Changing a nanobody's interface with a DUF4180 protein

The target was a DUF4180 domain-containing protein from Cytophagales, possibly a single domain of it. All structures and binding effects described here were inferred by computation, not observed in experiments.

Target sequence: MNHSLHNINGQVIAELHANGTIIRDAQQFLEIMMNLPADKMVIHQACIDESFFDLRSGLAGEILQKVVNYSRQLGIVGDFSSYESKSLRDFIRESNKSNTVVFVSTLGDALKRLSA

Starting nanobody (VHH), numbered sequentially rather than by an antibody scheme: EVQLVESGGRLVRTGGSLRLSCAASGRTSSIKNYGWFRQAPGKEREVVAAINSANGYTWHADFVKGRFTISRDNAKNTVYLQMNSLKPEDTAVYYCAARASIGSSGLVEIYWGQGTQVTVSS

Predicted structure:
């Protein structure tokens, strides 16, 4: 699994590197999560299938469930400002109230949130 | 260090059942989760099932859902894979894996057993 490790304030965070979409379902996400050498991980929006951002697909719920059920933390780096769905915007806002799954615009912000 | 020893792999007929065991020793209190993986000849190793050590939450790959069940006996530090309705496609070396924390940084080390051969004949 191609990744970089970041050490921020004594916390190790794995940044996933991929060419295009490699997470198309919850099984692929779990396999990545189980093979990374850190419990805190960052992925970029382009790595995740677009269905994640359509809440009716169930993919976002399944992935967040895996993060919680395996005591992990996840940062998703991307541009979420163009989404018009109210339910998606509400979902992102609620998720960002904690540091379990955060949606942020830069790697630096993700690393800051996951190392707090 | 963590050591994992698998057992129970053998030859079985299509439709049969088999239970694999994985005994963990060493720094077992640092283990955050266990997994069963398999590798068939000429194929890449793939995850079959996983279990969280703290809360017991389980996950099973779609290709084994309904047929295989991961479980754990906390008192014995042993993880099981109950395999029912076996098919020739399930023929593989099965590996136990454990993800163990290193300190408090979130860094994890992955430990592997030596594997146990499961062969399903038609």

The starting design lay across the target's helices and neighbouring loops and strands. In CDR2, Ala50, Asn52 and Tyr57 gathered around target Asn69 and Tyr70, while Trp59 rested against target Gln27, Leu30 and Lys66. In CDR1, Asn33 touched target Met34 and Tyr70, and Lys32 formed a salt bridge with target Asp39. Arg99 of CDR3 paired with the same aspartate but also lay near the like charge of target Arg72. Further along CDR3, Ser105, Gly106 and Val108 made main-chain hydrogen bonds with target Val12, Asp39 and Pro37, respectively. Each new design was built on the best so far, the incumbent, and compared with it.

1. Engineered into the starting design, p.Tyr57Leu and p.Ser105Leu were predicted to loosen binding greatly. The variant could not be placed reliably on the target, so its contacts were unknown. Leucine cannot reproduce the side-chain hydrogen bond from Tyr57 to target Asn69, but either change could have been responsible.

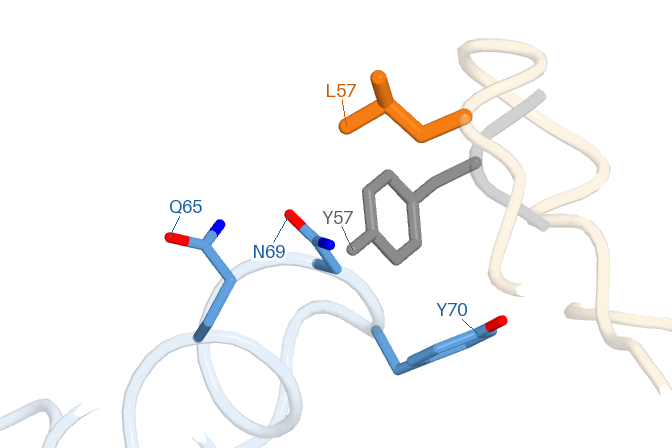
The p.Tyr57Leu change near target Gln65, Asn69 and Tyr70, with the old side chain gray, the new one orange and target residues blue. In every panel, a dashed line is a polar contact in that particular model; the description keeps to bonds found in a majority of the models.

2. For p.Asn33Asp, p.Tyr57Asn and p.Ile102Val, computed binding was about steady, and the incumbent stayed. Asp33 kept its contacts with target Met34 and Tyr70 and added a salt bridge to target Arg72. The shorter Asn57, however, only grazed target Asn69 and Tyr70, and position 102 had no lasting contact before or after. A gain and a loss may have cancelled.

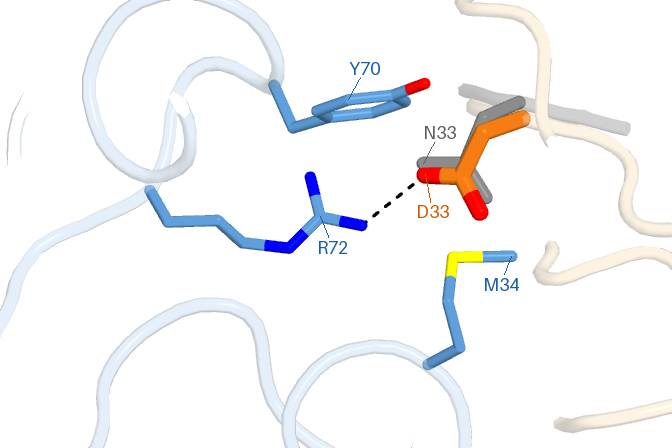
The p.Asn33Asp change beside target Met34, Tyr70 and Arg72.

3. Predicted binding by the p.Asn33Asp and p.Thr58Ala variant surpassed that of the incumbent, and both changes were carried forward. Aspartate, shaped like asparagine but negatively charged, again paired with target Arg72, this time with Tyr57 still present. Position 58 only brushed target Tyr70 in either form. The salt bridge was a plausible explanation, though Ala58 may also have contributed.

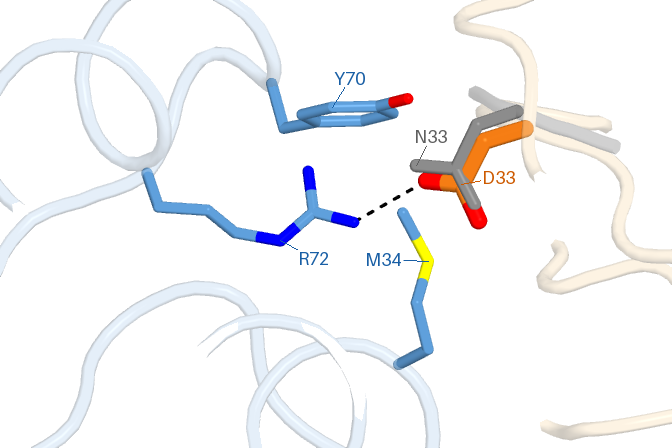
Target Met34, Tyr70 and Arg72 around p.Asn33Asp.

4. The binder with p.Gly106Arg and p.Val108Thr was expected to bind far less avidly than the incumbent. No dependable pose emerged. Both original residues had bonded to the target's main chain. Arginine may have crowded the close approach that glycine allowed, while threonine put a hydroxyl where valine had lain against target Pro37 and Ala38.

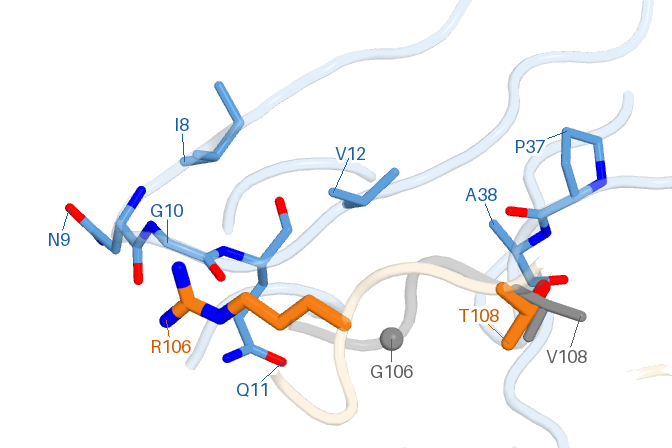
The p.Gly106Arg and p.Val108Thr changes, laid onto the earlier design's pose, near target Gln11, Val12, Pro37 and Ala38.

5. Introduced together, p.Asp33Leu, p.Asn52Phe and p.Val108Leu sharply weakened modelled binding. Leu33 lost touch with target Tyr70 and Arg72. Phe52 reached target Leu30 and Met33 but gave up the hydrogen bond to the backbone of target Asn69. The pose shifted, and Lys32 parted from target Asp39. Leu108 kept valine's contacts, so the two lost polar side chains were the likelier cause.

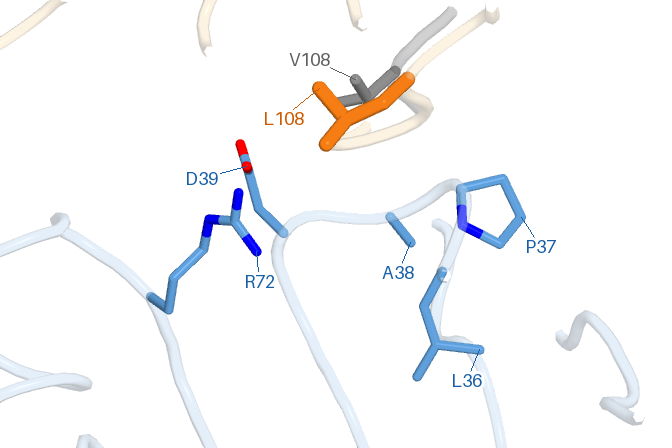
The p.Val108Leu change beside target Pro37, Ala38 and Asp39.

6. For p.Tyr57Thr, p.Ile102Val and p.Val108Leu, predicted binding was higher, and this design became the incumbent. Leu108 kept the main-chain bond to target Pro37 and extended its packing from target Pro37 and Ala38 to Asp39. Thr57 retained contact with target Asn69 but not Tyr70, and Val102 stayed off the interface. The Ser105 backbone gained a hydrogen bond to target Lys40, while Asn55 lost its bond to target Asn69. Leucine's longer reach may have helped outweigh the losses.

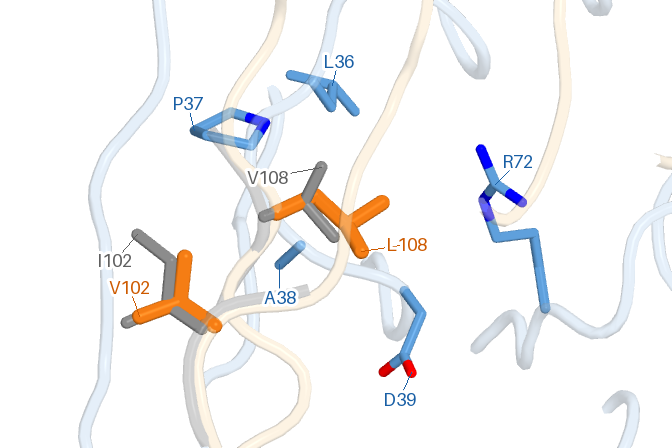
The p.Val108Leu and p.Ile102Val changes, with target Leu36 to Asp39 and Arg72.

7. Computed binding by the p.Asp33Asn, p.Thr57Tyr, p.Ala58Thr and p.Leu108Val variant trailed far behind that of the incumbent. These reversions restored the contacts of Tyr57, but reduced the salt bridge with target Arg72 to a hydrogen bond and withdrew position 108 from target Asp39. The result supported the incumbent's residues as a group, and suggested that Val102, the only difference left from the start, was not enough alone.

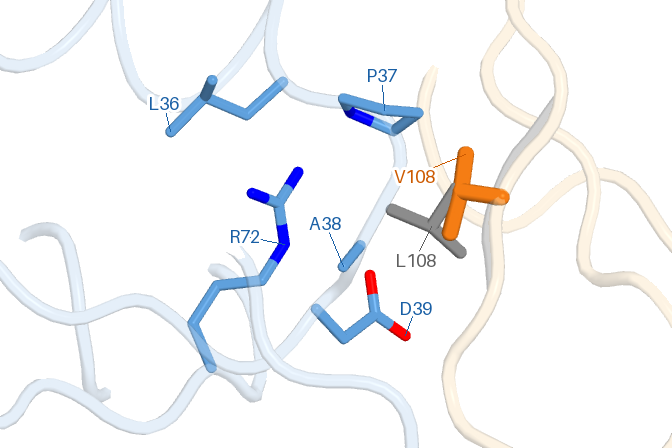
The p.Leu108Val change beside target Pro37, Ala38 and Asp39.

8. With p.Lys32Asn, p.Ile51Leu, p.Asn52Phe and p.Ala58Gly, the binder was expected to hold the target much less avidly than the incumbent. Asn32 lost the salt bridge to target Asp39. Phe52 again traded a hydrogen bond for hydrophobic contacts, and Asp33, Ala50 and the lightly touching positions 51 and 58 all came away from target Tyr70. The bulky ring may have disturbed the fit around that tyrosine.

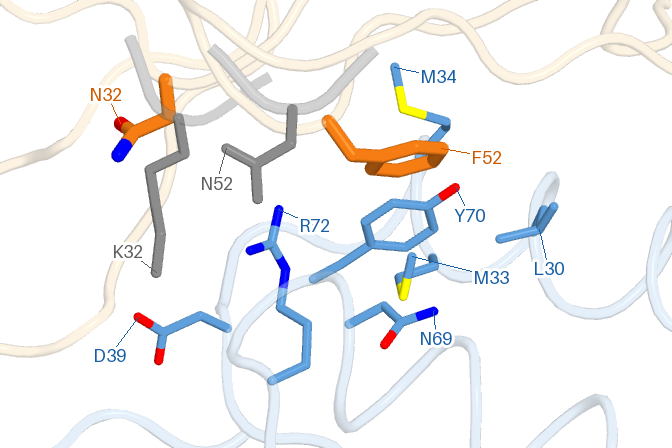
The p.Asn52Phe and p.Lys32Asn changes, with target Leu30, Met33, Asp39, Asn69 and Tyr70.

9. Engineered into the incumbent, p.Ala54Gly, p.Ser101Ala and p.Ser105Asp were predicted to loosen binding. Positions 54 and 101 made no persistent contact before or after. Asp105 kept the main-chain bond to target Val12 and also leaned against that residue, but lost the bond to target Lys40. This exchange did not clearly explain the decline.

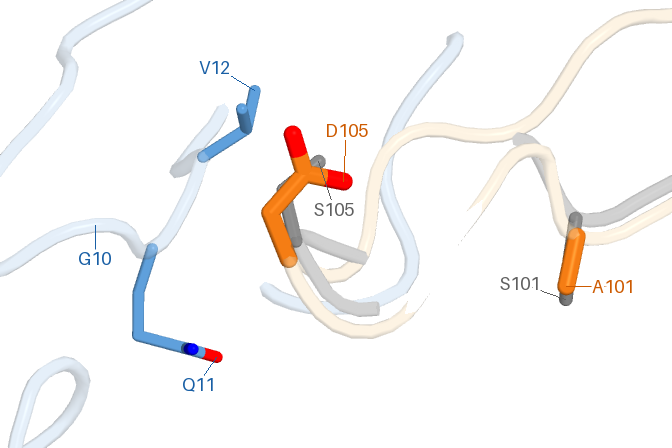
The p.Ser105Asp and p.Ser101Ala changes, with target Gly10, Gln11 and Val12.

10. For p.Asp33Leu, p.Ala58Val, p.Arg99Tyr and p.Ile110Phe, modelled binding was far lower. The pose was too uncertain to assign new contacts. Leu33 could not have kept the salt bridge to target Arg72, and the new rings may have fitted poorly where Arg99 and Ile110 had met target Met34 and Asn35.

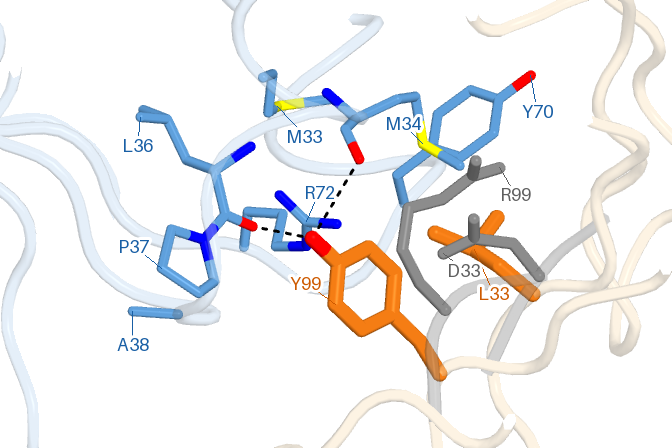
The p.Arg99Tyr and p.Asp33Leu changes, with target Met34, Leu36, Tyr70 and Arg72.

11. Predicted binding by the p.Asp33Phe, p.Trp59Gly and p.Arg99Lys variant fell far short of the incumbent's. Phe33 lay against target Tyr70 and Arg72 but offered no opposing charge. Gly59 removed the broad indole surface that had covered target Gln27, Leu30 and Lys66. Lys99 donated hydrogen bonds to the backbone of target Met33, Met34 and Leu36, apparently too little to compensate.

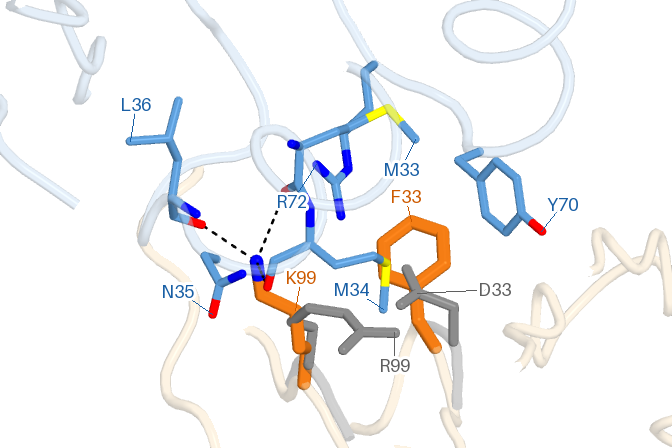
The p.Arg99Lys and p.Asp33Phe changes, with target Met33 to Leu36, Tyr70 and Arg72.

12. The binder with p.Asp33Met and p.Leu108Phe was expected to bind less avidly than the incumbent. Met33 reached target Leu30 but forfeited the salt bridge to target Arg72, and Phe108 touched the same residues as leucine had. Arg99 replaced Lys32 as the partner of target Asp39. Extra hydrophobic contact seemed a poor substitute for the charge at position 33.

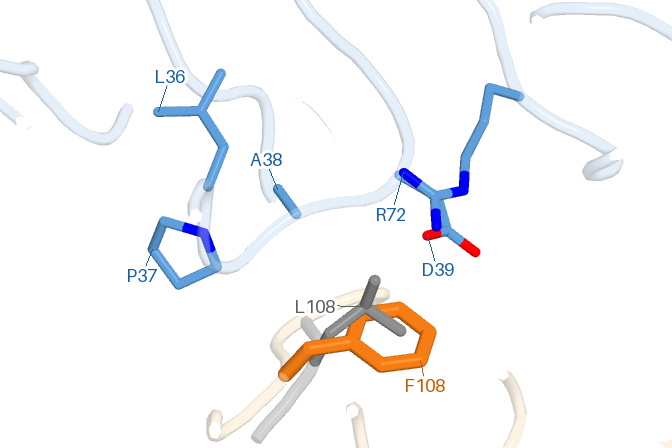
The p.Leu108Phe change beside target Pro37, Ala38 and Asp39.

13. Built into the incumbent, p.Lys32Arg, p.Ala58Thr and p.Leu108Val weakened computed binding. Arg32 still paired with target Asp39 but lacked lysine's hydrogen bond to the backbone of target Ser71. Val108 no longer reached target Asp39, Ser105 lost its bond to target Lys40, and position 58 remained marginal. These losses may have outweighed a regained salt bridge between Arg99 and target Asp39.

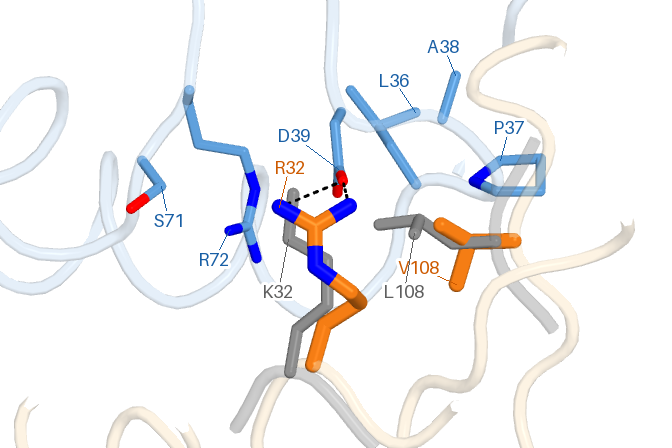
The p.Leu108Val and p.Lys32Arg changes, with target Pro37, Asp39, Ser71 and Arg72.

14. For p.Ala58Met, p.Gly106Ala and p.Ile110Val, predicted binding was much lower. Ala106 kept the main-chain bond to target Asp39 and touched target Lys40, but neighbouring Ser105 lost its bonds to target Val12 and Lys40. Even a methyl group may have displaced this stretch of CDR3. The shorter Val110 also left target Asn35, while Met58, like alanine, hardly met the target.

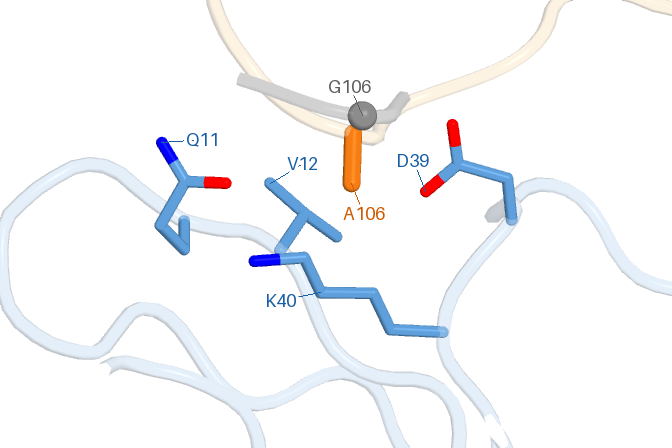
The p.Gly106Ala change among target Gln11, Val12, Asp39 and Lys40.

15. Modelled binding by the p.Ser53Ala, p.Arg99Ala, p.Ser101Ala and p.Ser105Asp variant surpassed that of the incumbent, and all four changes were kept. Ala99 gave up packing against target Met34 but removed a positive charge from beside target Arg72. Ala50 took over from Asp33 in touching target Met34, and Ile110 left target Asn35. Asp105 behaved as in design 9, and positions 53 and 101 stayed off the interface. Since design 9 shared Ala101 and Asp105, relief of repulsion at position 99 was a reasonable inference, although the two designs also differed at positions 53 and 54.

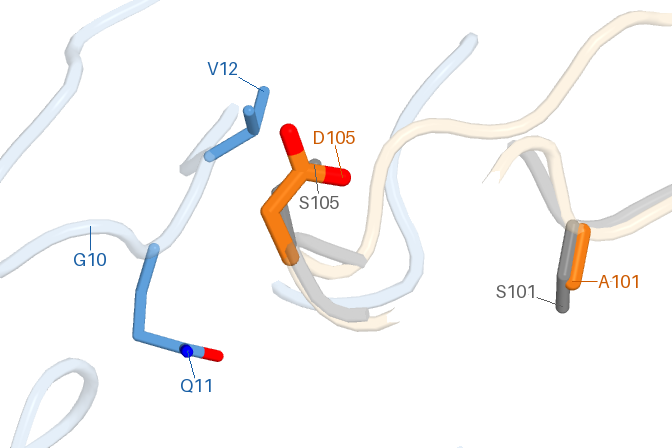
Target Gly10, Gln11 and Val12, shown with p.Ser105Asp and p.Ser101Ala.

16. With p.Ser104Pro and p.Leu108Phe, the binder was expected to bind far less avidly than the incumbent. Its placement on the target was unresolved. Ser104 had only skimmed target Gln11, but proline restricts the backbone and may have distorted the bonded stretch that followed. Phe108 had kept leucine's contacts in design 12, though it could have shared the blame here.

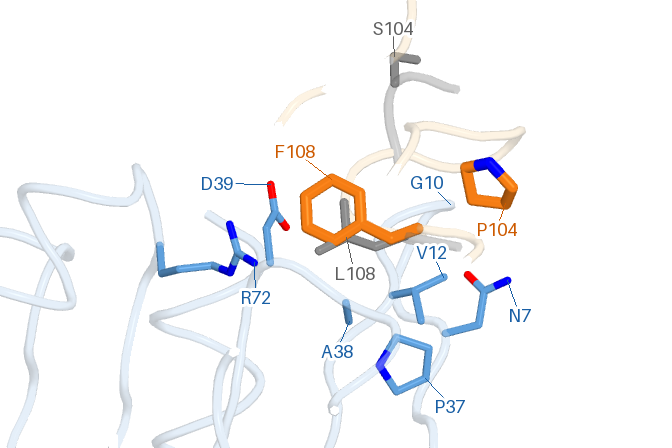
The p.Leu108Phe and p.Ser104Pro changes, with target Gly10, Val12 and Pro37 to Asp39.

17. Engineered into the incumbent, p.Asp33Tyr, p.Tyr34Gly and p.Asn52Asp were predicted to loosen binding severely. No trustworthy pose was found. Tyr33 removed the charge that had paired with target Arg72, and Asp52 lacked the amide that had bonded to the backbone of target Asn69. Tyr34 had scarcely touched target Met34, but may have supported the nanobody's own structure.

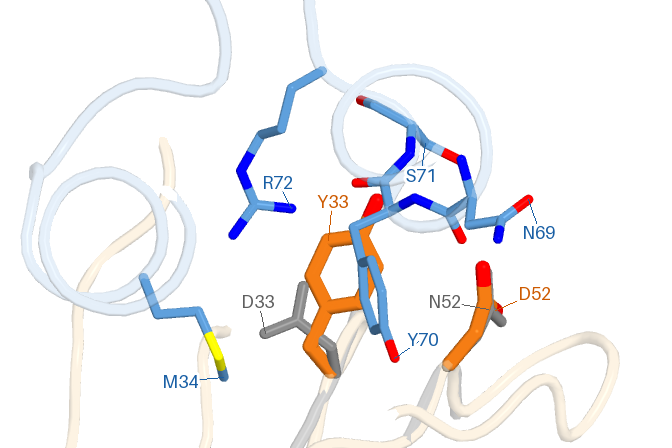
The p.Asp33Tyr and p.Asn52Asp changes, laid onto the earlier design's pose, near target Met34, Asn69, Tyr70 and Arg72.

Design 15 was the best overall, with a confidently modelled interface and predicted binding far better than at the start. It carried p.Asn33Asp, p.Ser53Ala, p.Tyr57Thr, p.Thr58Ala, p.Arg99Ala, p.Ser101Ala, p.Ile102Val, p.Ser105Asp and p.Val108Leu.

Final sequence: EVQLVESGGRLVRTGGSLRLSCAASGRTSSIKDYGWFRQAPGKEREVVAAINAANGTAWHADFVKGRFTISRDNAKNTVYLQMNSLKPEDTAVYYCAAAAAVGSDGLLEIYWGQGTQVTVSS

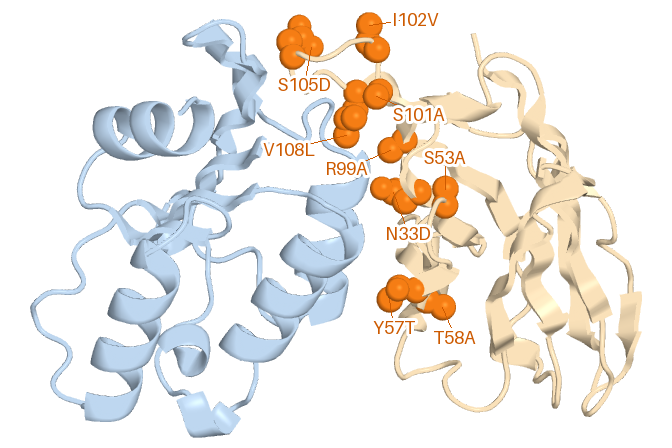
The whole final complex, with the target pale blue, the binder pale orange and side chains that differ from the start as orange spheres.

Because changes always came in groups, the target's preferences at single positions remained inferences. The predictions favored complementary charges, with binder Asp33 facing target Arg72 and binder Lys32 facing target Asp39. The best design also had a small, neutral residue at position 99 in place of a second positive charge near target Arg72. Against the helices, the predictions favored Ala50 beside target Tyr70, a compact hydrogen-bond donor at 52 for the backbone of target Asn69, and the large aromatic Trp59 over target Gln27, Leu30 and Lys66. Threonine sufficed at 57.

In CDR3, the predictions favored intact main-chain bonds to target Val12, Asp39 and Pro37, with glycine at 106 and leucine at 108. Designs fared worse when they included a hydrophobic or aromatic residue at 33, phenylalanine or aspartate at 52, glycine at 59, proline at 104, alanine or arginine at 106, or phenylalanine at 108.